# Reshaping a nanobody against a Lactobacillus bacteriocin immunity protein

The target was a bacteriocin immunity protein from Lactobacillus, a type of protein that protects bacteria from their own antimicrobial peptides. The site lay near its C-terminus, on two helical stretches and the loop between them. Nothing here was measured experimentally: all structures and binding effects were computational predictions.

Target sequence: MARKKKFPKGKSMIGVGALNELKPQNDNFVIKVRSLIDANPEVMANQTIMKFLELALFRANEGEPVNEVAKTLDDELSGYLVKNGFKAPKGVQGLQRELKQYTEVL

Starting nanobody (VHH, 118 residues): QVQLQESGGGLVQAGGSLRLSCAASGYTGGIEIMGWYRQAPGKEREFVAAIFVTGLIFYADSVKGRFTISRDNAKNTVYLQMNSLKPEDTAVYYCAALDYDDDIENYWGQGTQVTVSS

The two are predicted to dock like this:
């Protein structure tokens, strides 16, 4: 009986299905970010960028909504770019393009 | 070829205001970020403010509350309203733009002098 057409108690179409959809998105995000780190030594060598990435991985692994985690990470990377003369380690620009697919919920 | 043209610099007394403009031309793709950097004699170029095509804005801590950046996306023009100017704001102000293409360098204007006298 969940806010729409009446349903039996405990069989909400929002419940279990929504949680399952969020977990695959978080796992996919974590894999994508780890792959970027592994493929780009200049990212791995940058302490500031790595701090942003490690926090994003932690939040995703804790189950935070991936759209919020990705938005925060994108903002942090953009801040790095503007504070560092519009320059960032190779791979960061590609990551920001990939993050756009996660910034929309569901 | 992208070209950036600054205007609005000059001499102003401390506490005064100036408005800088920067128009972009010659671009063939989207310009995602436009902004301002400054360089005082004997110092490294430092970030002042930037605005994204989406409206996201960043300021250097030293100018927050005094400077306001804005953008007219239809004209690809960025503005910097500088209020409560201090002698420490004296510098050449450079307009900058960034395209997110991997092979394209960011673009810089020729610079405009801002001098704040006491």

Numbering runs sequentially along each chain rather than following an antibody scheme. All replacements were in the binder, and each mutant was built from and compared with the best design so far, called the reference.

In the starting model, binder F47 (framework) and A50, F52 and F58 (CDR2) gathered around target V82. Binder I33 (CDR1), Y37 (framework) and A96, L98 and N106 (CDR3) lay against target F86, while another stretch of CDR3 reached target Q93 and R97.

## Y100D

The Y100D mutant was predicted to be better able to bind the target, and it became the reference. In CDR3, Y100 had rested against target Q93 and hydrogen-bonded through its backbone to Q93 and R97. Aspartate kept only the R97 bond, while binder N106 gained contact with target K87. A negative charge may suit this basic neighborhood, but D100 formed no salt bridge, so that remains an inference.

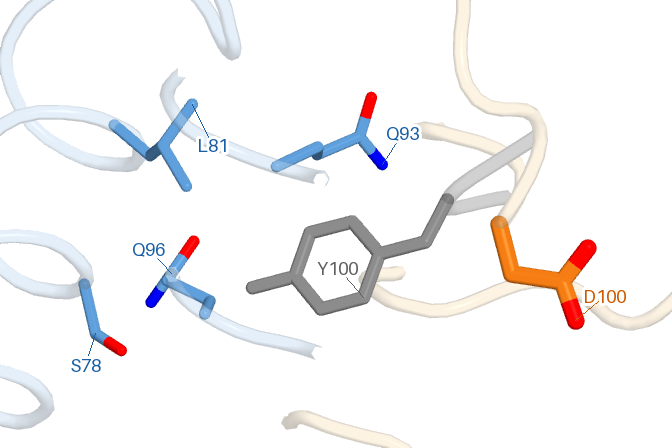
Y100D near target S78, L81, Q93 and Q96, with the old side chain gray, the new one orange and target residues blue. Here and below, any dashes link polar atoms that lie close in one sampled model; the text follows the consensus of the predictions, so the two can differ.

## A50W

Consider A50W, which sharply worsened predicted binding. In the reference, this CDR2 alanine sat against target V82 and F86. With tryptophan, no reliable binding arrangement emerged, probably because the large ring had no room between the two surfaces.

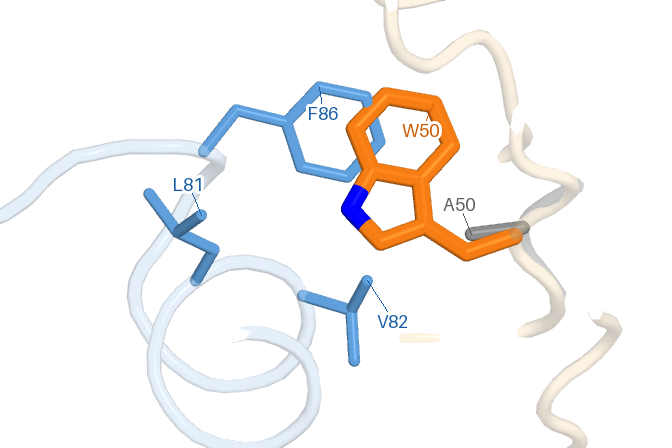
A50W overlaid on the reference pose, beside target L81, V82 and F86.

## G35D + F58H

Per the model, G35D + F58H probably lowered affinity by a wide margin. G35 in CDR1 had only grazed target F86, whereas F58 in CDR2 had covered target S78, G79 and V82. The mutant could not be placed with confidence. Both replacements brought polarity to a greasy patch, and either could have been responsible.

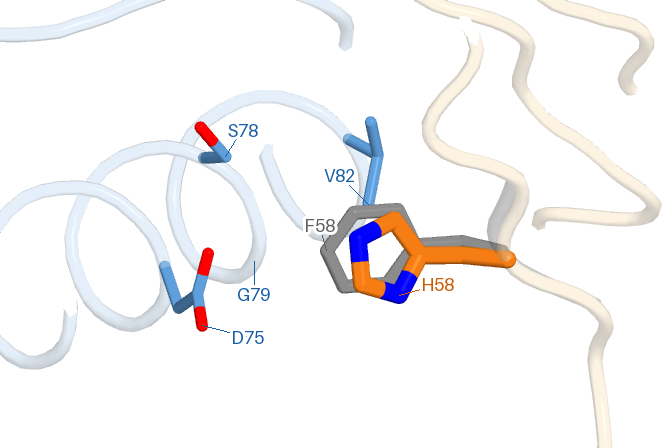
F58H overlaid on the reference pose, with target D75, S78, G79 and V82.

## F52Q

The F52Q mutant was computed to be far less able to bind. The CDR2 phenylalanine had lain across target S78 and V82, and with glutamine the complex became uncertain. A flexible, polar amide was presumably a poor partner for this stretch of helix.

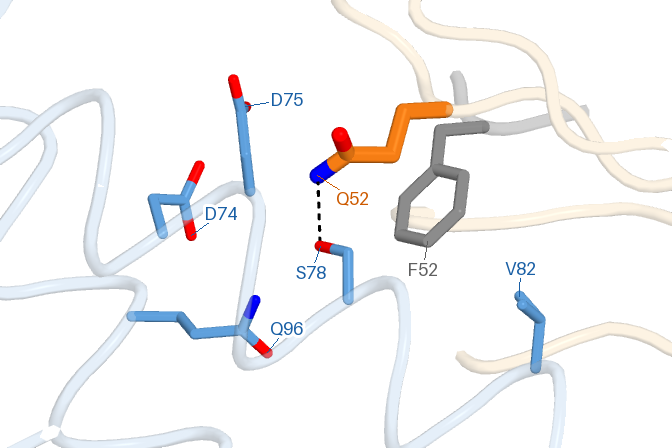
F52Q with target D74, D75, S78, V82 and Q96.

## D99N

D99N tended to leave predicted binding alone, so the reference stayed. D99 in CDR3 had made a backbone hydrogen bond to target Q93, which N99 only brushed. Neither that bond nor the negative charge appeared essential.

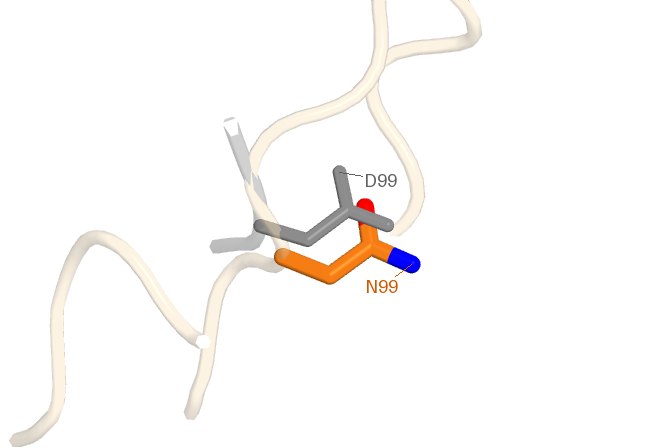
D99N, with no target residue near enough to be drawn.

## M34T + I104S

According to the model, M34T + I104S probably lowered affinity. Position 34 in CDR1 hardly touched target F86 with either side chain. In CDR3, I104 had leaned on target Q93, but serine found no stable partner, and binder A50 lost contact with target V82. Position 34 usually points into a nanobody's core, so threonine may have disturbed the support beneath the interface, though the two effects were not separated.

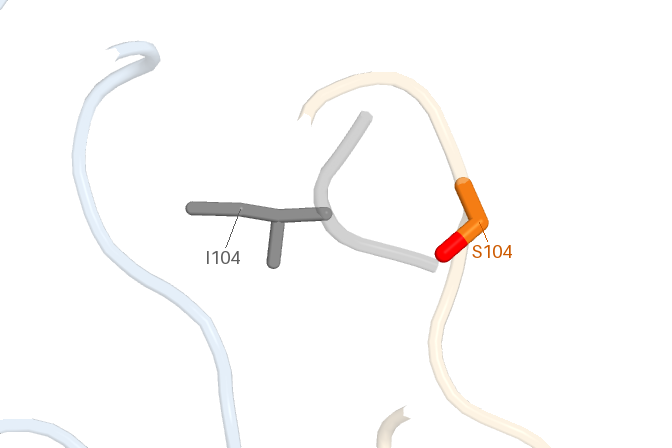
I104S with the old binder overlaid on the new pose and no target residue near enough to be drawn.

## A50L

The A50L mutant was expected to be much less able to bind. Alanine's fit against target V82 and F86 gave way to an unresolved complex. Leucine matched their hydrophobic character, so its bulk was the likelier problem.

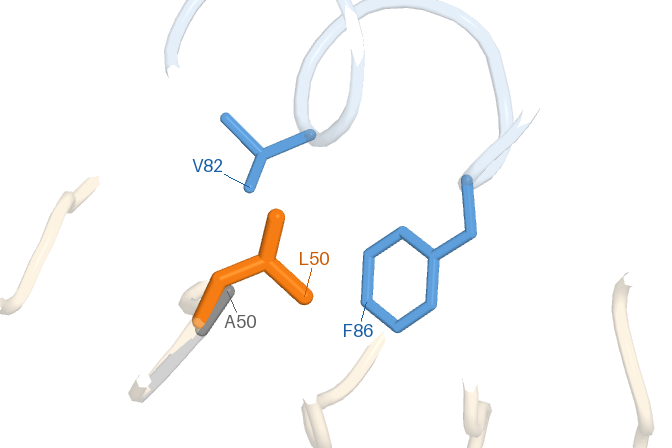
A50L overlaid on the reference pose, next to target V82 and F86.

## G35S + D102S

Take G35S + D102S, which greatly worsened modelled binding and left no dependable pose. Serine at 35 added a side chain where glycine had skimmed target F86. Serine at 102 removed the CDR3 carboxylate that formed a salt bridge with target R97. Crowding, the lost charge pair or both could explain the result.

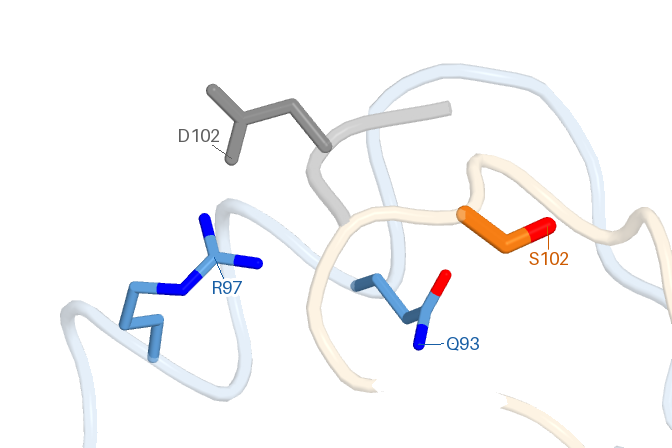
D102S overlaid on the reference pose, with target Q93 and R97.

## A50F

Per the model, A50F probably lowered affinity severely. Where alanine had nestled against target V82 and F86, phenylalanine gave no convincing complex. An aromatic ring can pair well with another phenylalanine, but here it apparently lacked the space.

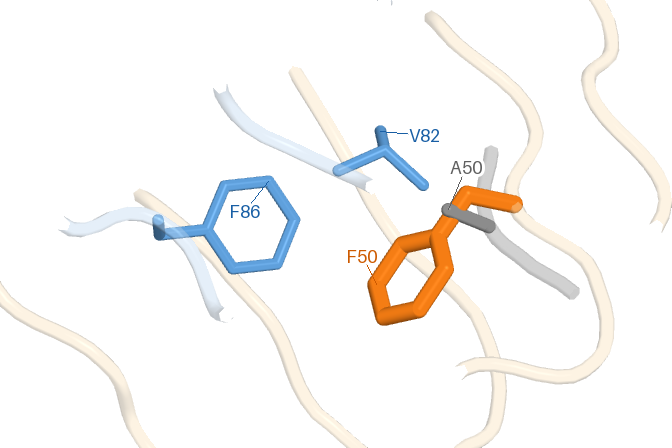
A50F beside target V82 and F86.

## D99L + D101N

The D99L + D101N mutant was predicted to bind better and became the reference, keeping Y100D. L99 retained the backbone hydrogen bond to target Q93, and N101, like D101, barely reached target Q93 and R97. Binder N106 lost its contact with target K87. These contacts did not explain the gain. Removing two negative charges from an acidic CDR3 may have eased repulsion within the loop, but neither replacement could be credited alone.

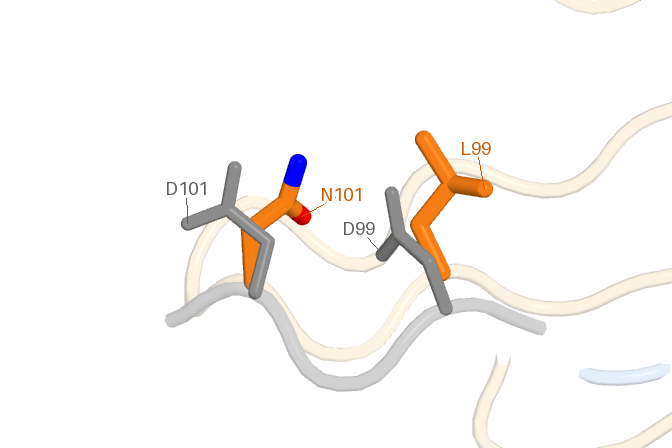
D99L + D101N, with no target residue near enough to be drawn.

## A97I

A97I left computed binding about where it was and was not carried forward. This CDR3 position only grazed target F86 before and after. Binder N106 traded its hydrogen bond to the target G85 backbone for one to the F86 backbone and stopped packing against F86. Binder Y37 lost a hydrogen bond to the target K83 backbone. The extra bulk seemed to rearrange its neighbors without net benefit.

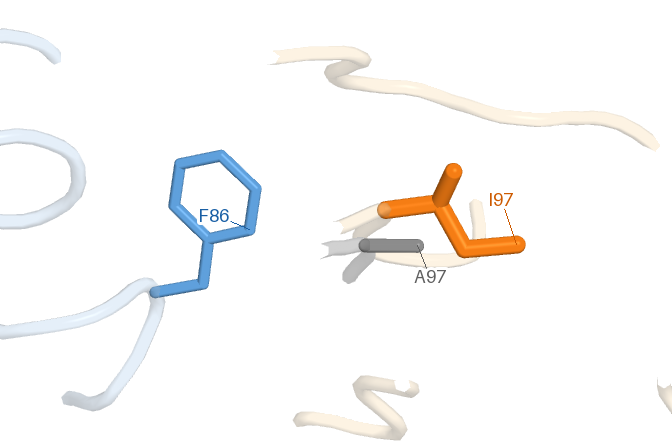
A97I near target F86.

## E32D + D100E

In the model, E32D + D100E probably lowered affinity a great deal. E32 in CDR1 had scarcely touched target Q93, whereas D32 hydrogen-bonded to it and formed a salt bridge with target R97. Position 100 was by now only marginally in contact with Q93 and R97, and stayed so.

Elsewhere, binder Y37 lost its bond to the target K83 backbone, A50 came off target V82, and N106 came off target F86. The new polar contacts may have come at the expense of the central fit, although which replacement caused this was unclear.

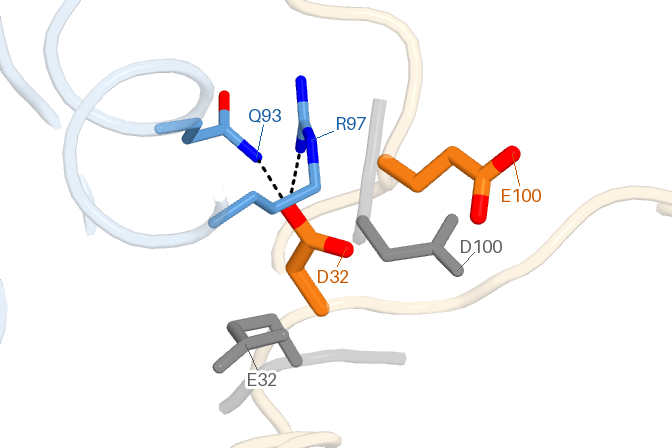
E32D + D100E with target Q93 and R97.

## I104G

The I104G mutant was expected to be better able to bind, and it became the new reference. Isoleucine had rested on target K87 and Q93, while glycine made a backbone-to-backbone hydrogen bond with target A88. Binder L98 also reached A88, E105 formed a salt bridge with target K87, and N106 regained contact with K87.

Glycine probably let CDR3 settle closer to the target loop. Serine had made no such bond in the M34T background, so glycine's backbone freedom may have mattered as well as its size.

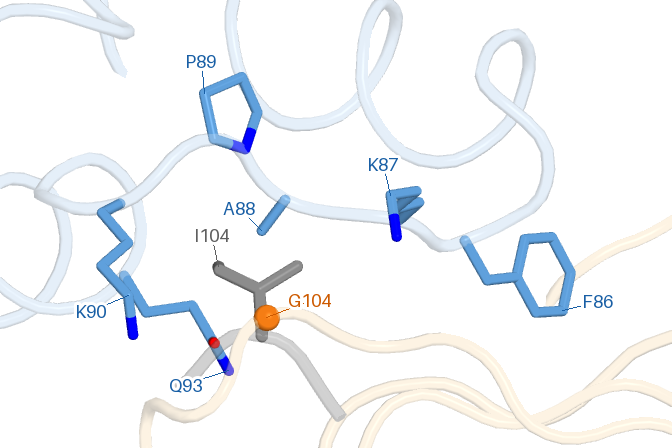
I104G with target F86, K87, A88, P89, K90 and Q93.

## N101D + N106D

Consider N101D + N106D, which made predicted binding far worse. Position 101 had no steady target contact in either form. N106 had hydrogen-bonded to the target G85 backbone and lain against F86 and K87, but aspartate kept only the F86 contact. Binder Y37 lost its bonds to the target K83 and G85 backbones, and I33 left target L81, although framework W108 gained contact with F86. Unlike asparagine, a carboxylate cannot donate a hydrogen bond to a backbone carbonyl, which may have loosened this region.

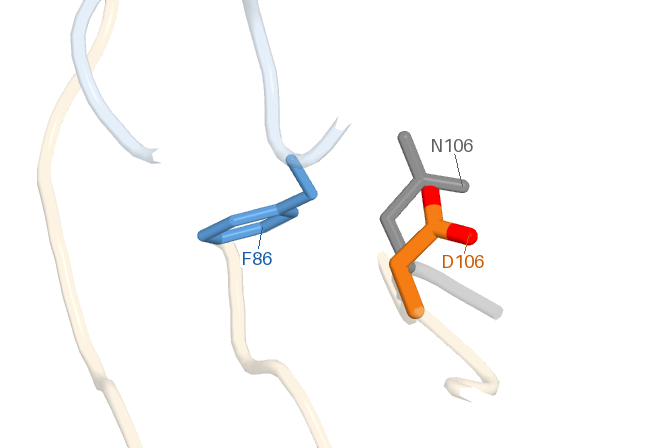
N106D near target F86, with the old binder overlaid on the new pose.

## N106D

Per the model, N106D alone probably lowered affinity, though less than the pair had. The same contacts changed, including the loss of the bond to target G85, so N106D was enough to disrupt that network. The milder outcome suggested that restoring the charge at 101 had carried its own cost, despite that position's lack of steady contacts.

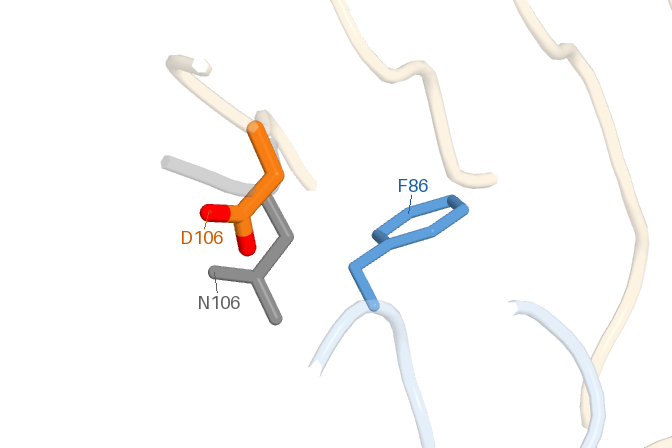
The single N106D replacement near target F86, with the old binder overlaid on the new pose.

## A50M

The A50M mutant was computed to be far less able to bind. Alanine had still touched target V82 and F86, and methionine yielded no trustworthy complex. Even a flexible, unbranched side chain seemed too large for this gap.

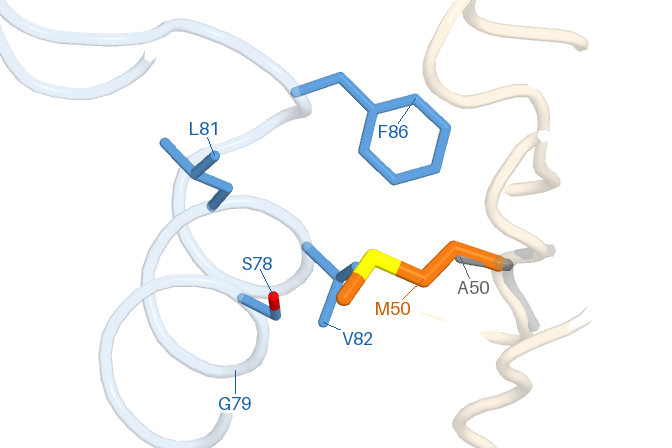
A50M overlaid on the reference pose, with target S78, G79, L81, V82 and F86.

## F52V

F52V tended to leave predicted binding unchanged, and the reference stayed. Phenylalanine had covered target S78 and V82, while valine just brushed S78. Binder F47, A50 and L98 lost contact with target F86. In exchange, binder E32 formed a salt bridge with target K100, L56 met target D75, and the G104 backbone hydrogen-bonded to target Q93.

The interface seemed to shift and compensate. The ring was therefore dispensable here, and glutamine's earlier penalty may have reflected its polarity, though it was tried in a different background.

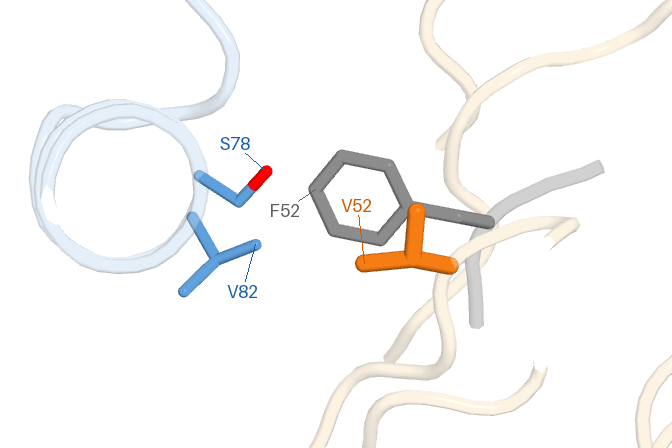
F52V beside target S78 and V82.

## I33Y

By the model's estimate, I33Y probably lowered affinity drastically. This CDR1 isoleucine had fitted against target L81 and F86, and with tyrosine no pose could be assigned reliably. The long ring and its hydroxyl were likely a poor match for that nonpolar space.

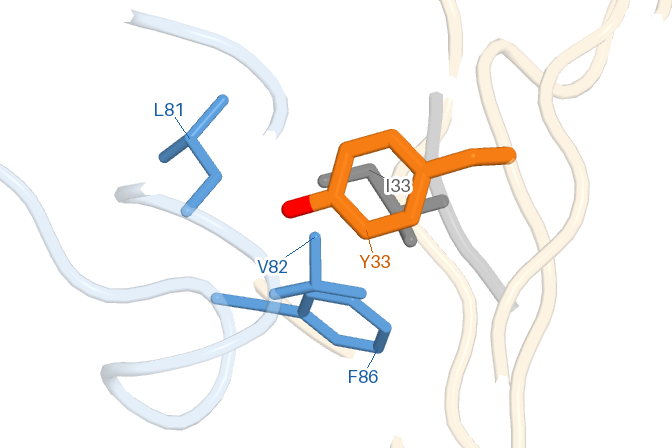
I33Y with target L81, V82 and F86.

## I33V

The I33V mutant was predicted to be less able to bind. Valine, one carbon smaller, kept target F86 but no longer reached L81. Binder Y37 also lost its bond to the target K83 backbone, F47 came off target F86, and A50 came off target V82. With both a larger and a smaller residue faring worse, isoleucine appeared well sized.

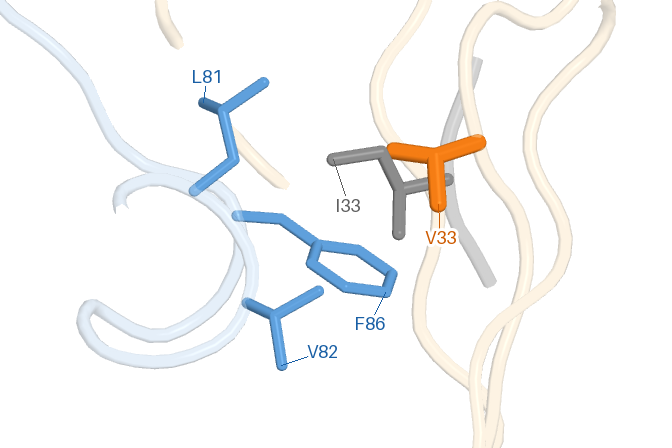
I33V with target L81, V82 and F86.

## The final design

The best design overall was the I104G mutant, carrying D99L + Y100D + D101N + I104G, all in CDR3. Its predicted binding was far better than that of the starting nanobody, and its interface was modelled with confidence.

Final sequence: QVQLQESGGGLVQAGGSLRLSCAASGYTGGIEIMGWYRQAPGKEREFVAAIFVTGLIFYADSVKGRFTISRDNAKNTVYLQMNSLKPEDTAVYYCAALLDNDDGENYWGQGTQVTVSS

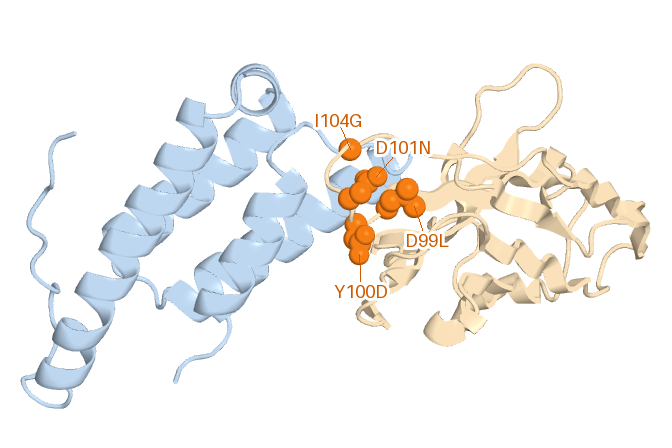
The whole final complex, with the target pale blue, the binder pale orange and side chains that differ from the start as orange spheres.

## What this target wants from a binder

The predictions favored a snug hydrophobic surface around target V82 and F86, built from binder I33, Y37, F47, A50, F52, F58, A96 and L98. Position 50 preferred alanine to every larger residue tried, and position 33 preferred isoleucine. Position 52 accepted phenylalanine or valine, but not glutamine. G35 and F58 looked safest unchanged, although they were only replaced in double mutants.

Along the target loop, the predictions favored hydrogen bonds to the backbone: from binder Y37 to V82, K83 and G85, from a neutral N106 to G85, and from G104 to A88. Binder D102 and E105 supplied salt bridges to target R97 and K87, though neither was tested alone. Aspartate was preferred to tyrosine at 100, alongside neutral residues at 99 and 101.

The things to avoid were extra bulk at 33 and 50, shortening I33, negative charge at 106 and probably 101, and new peripheral contacts that came with a looser fit around target V82 and F86.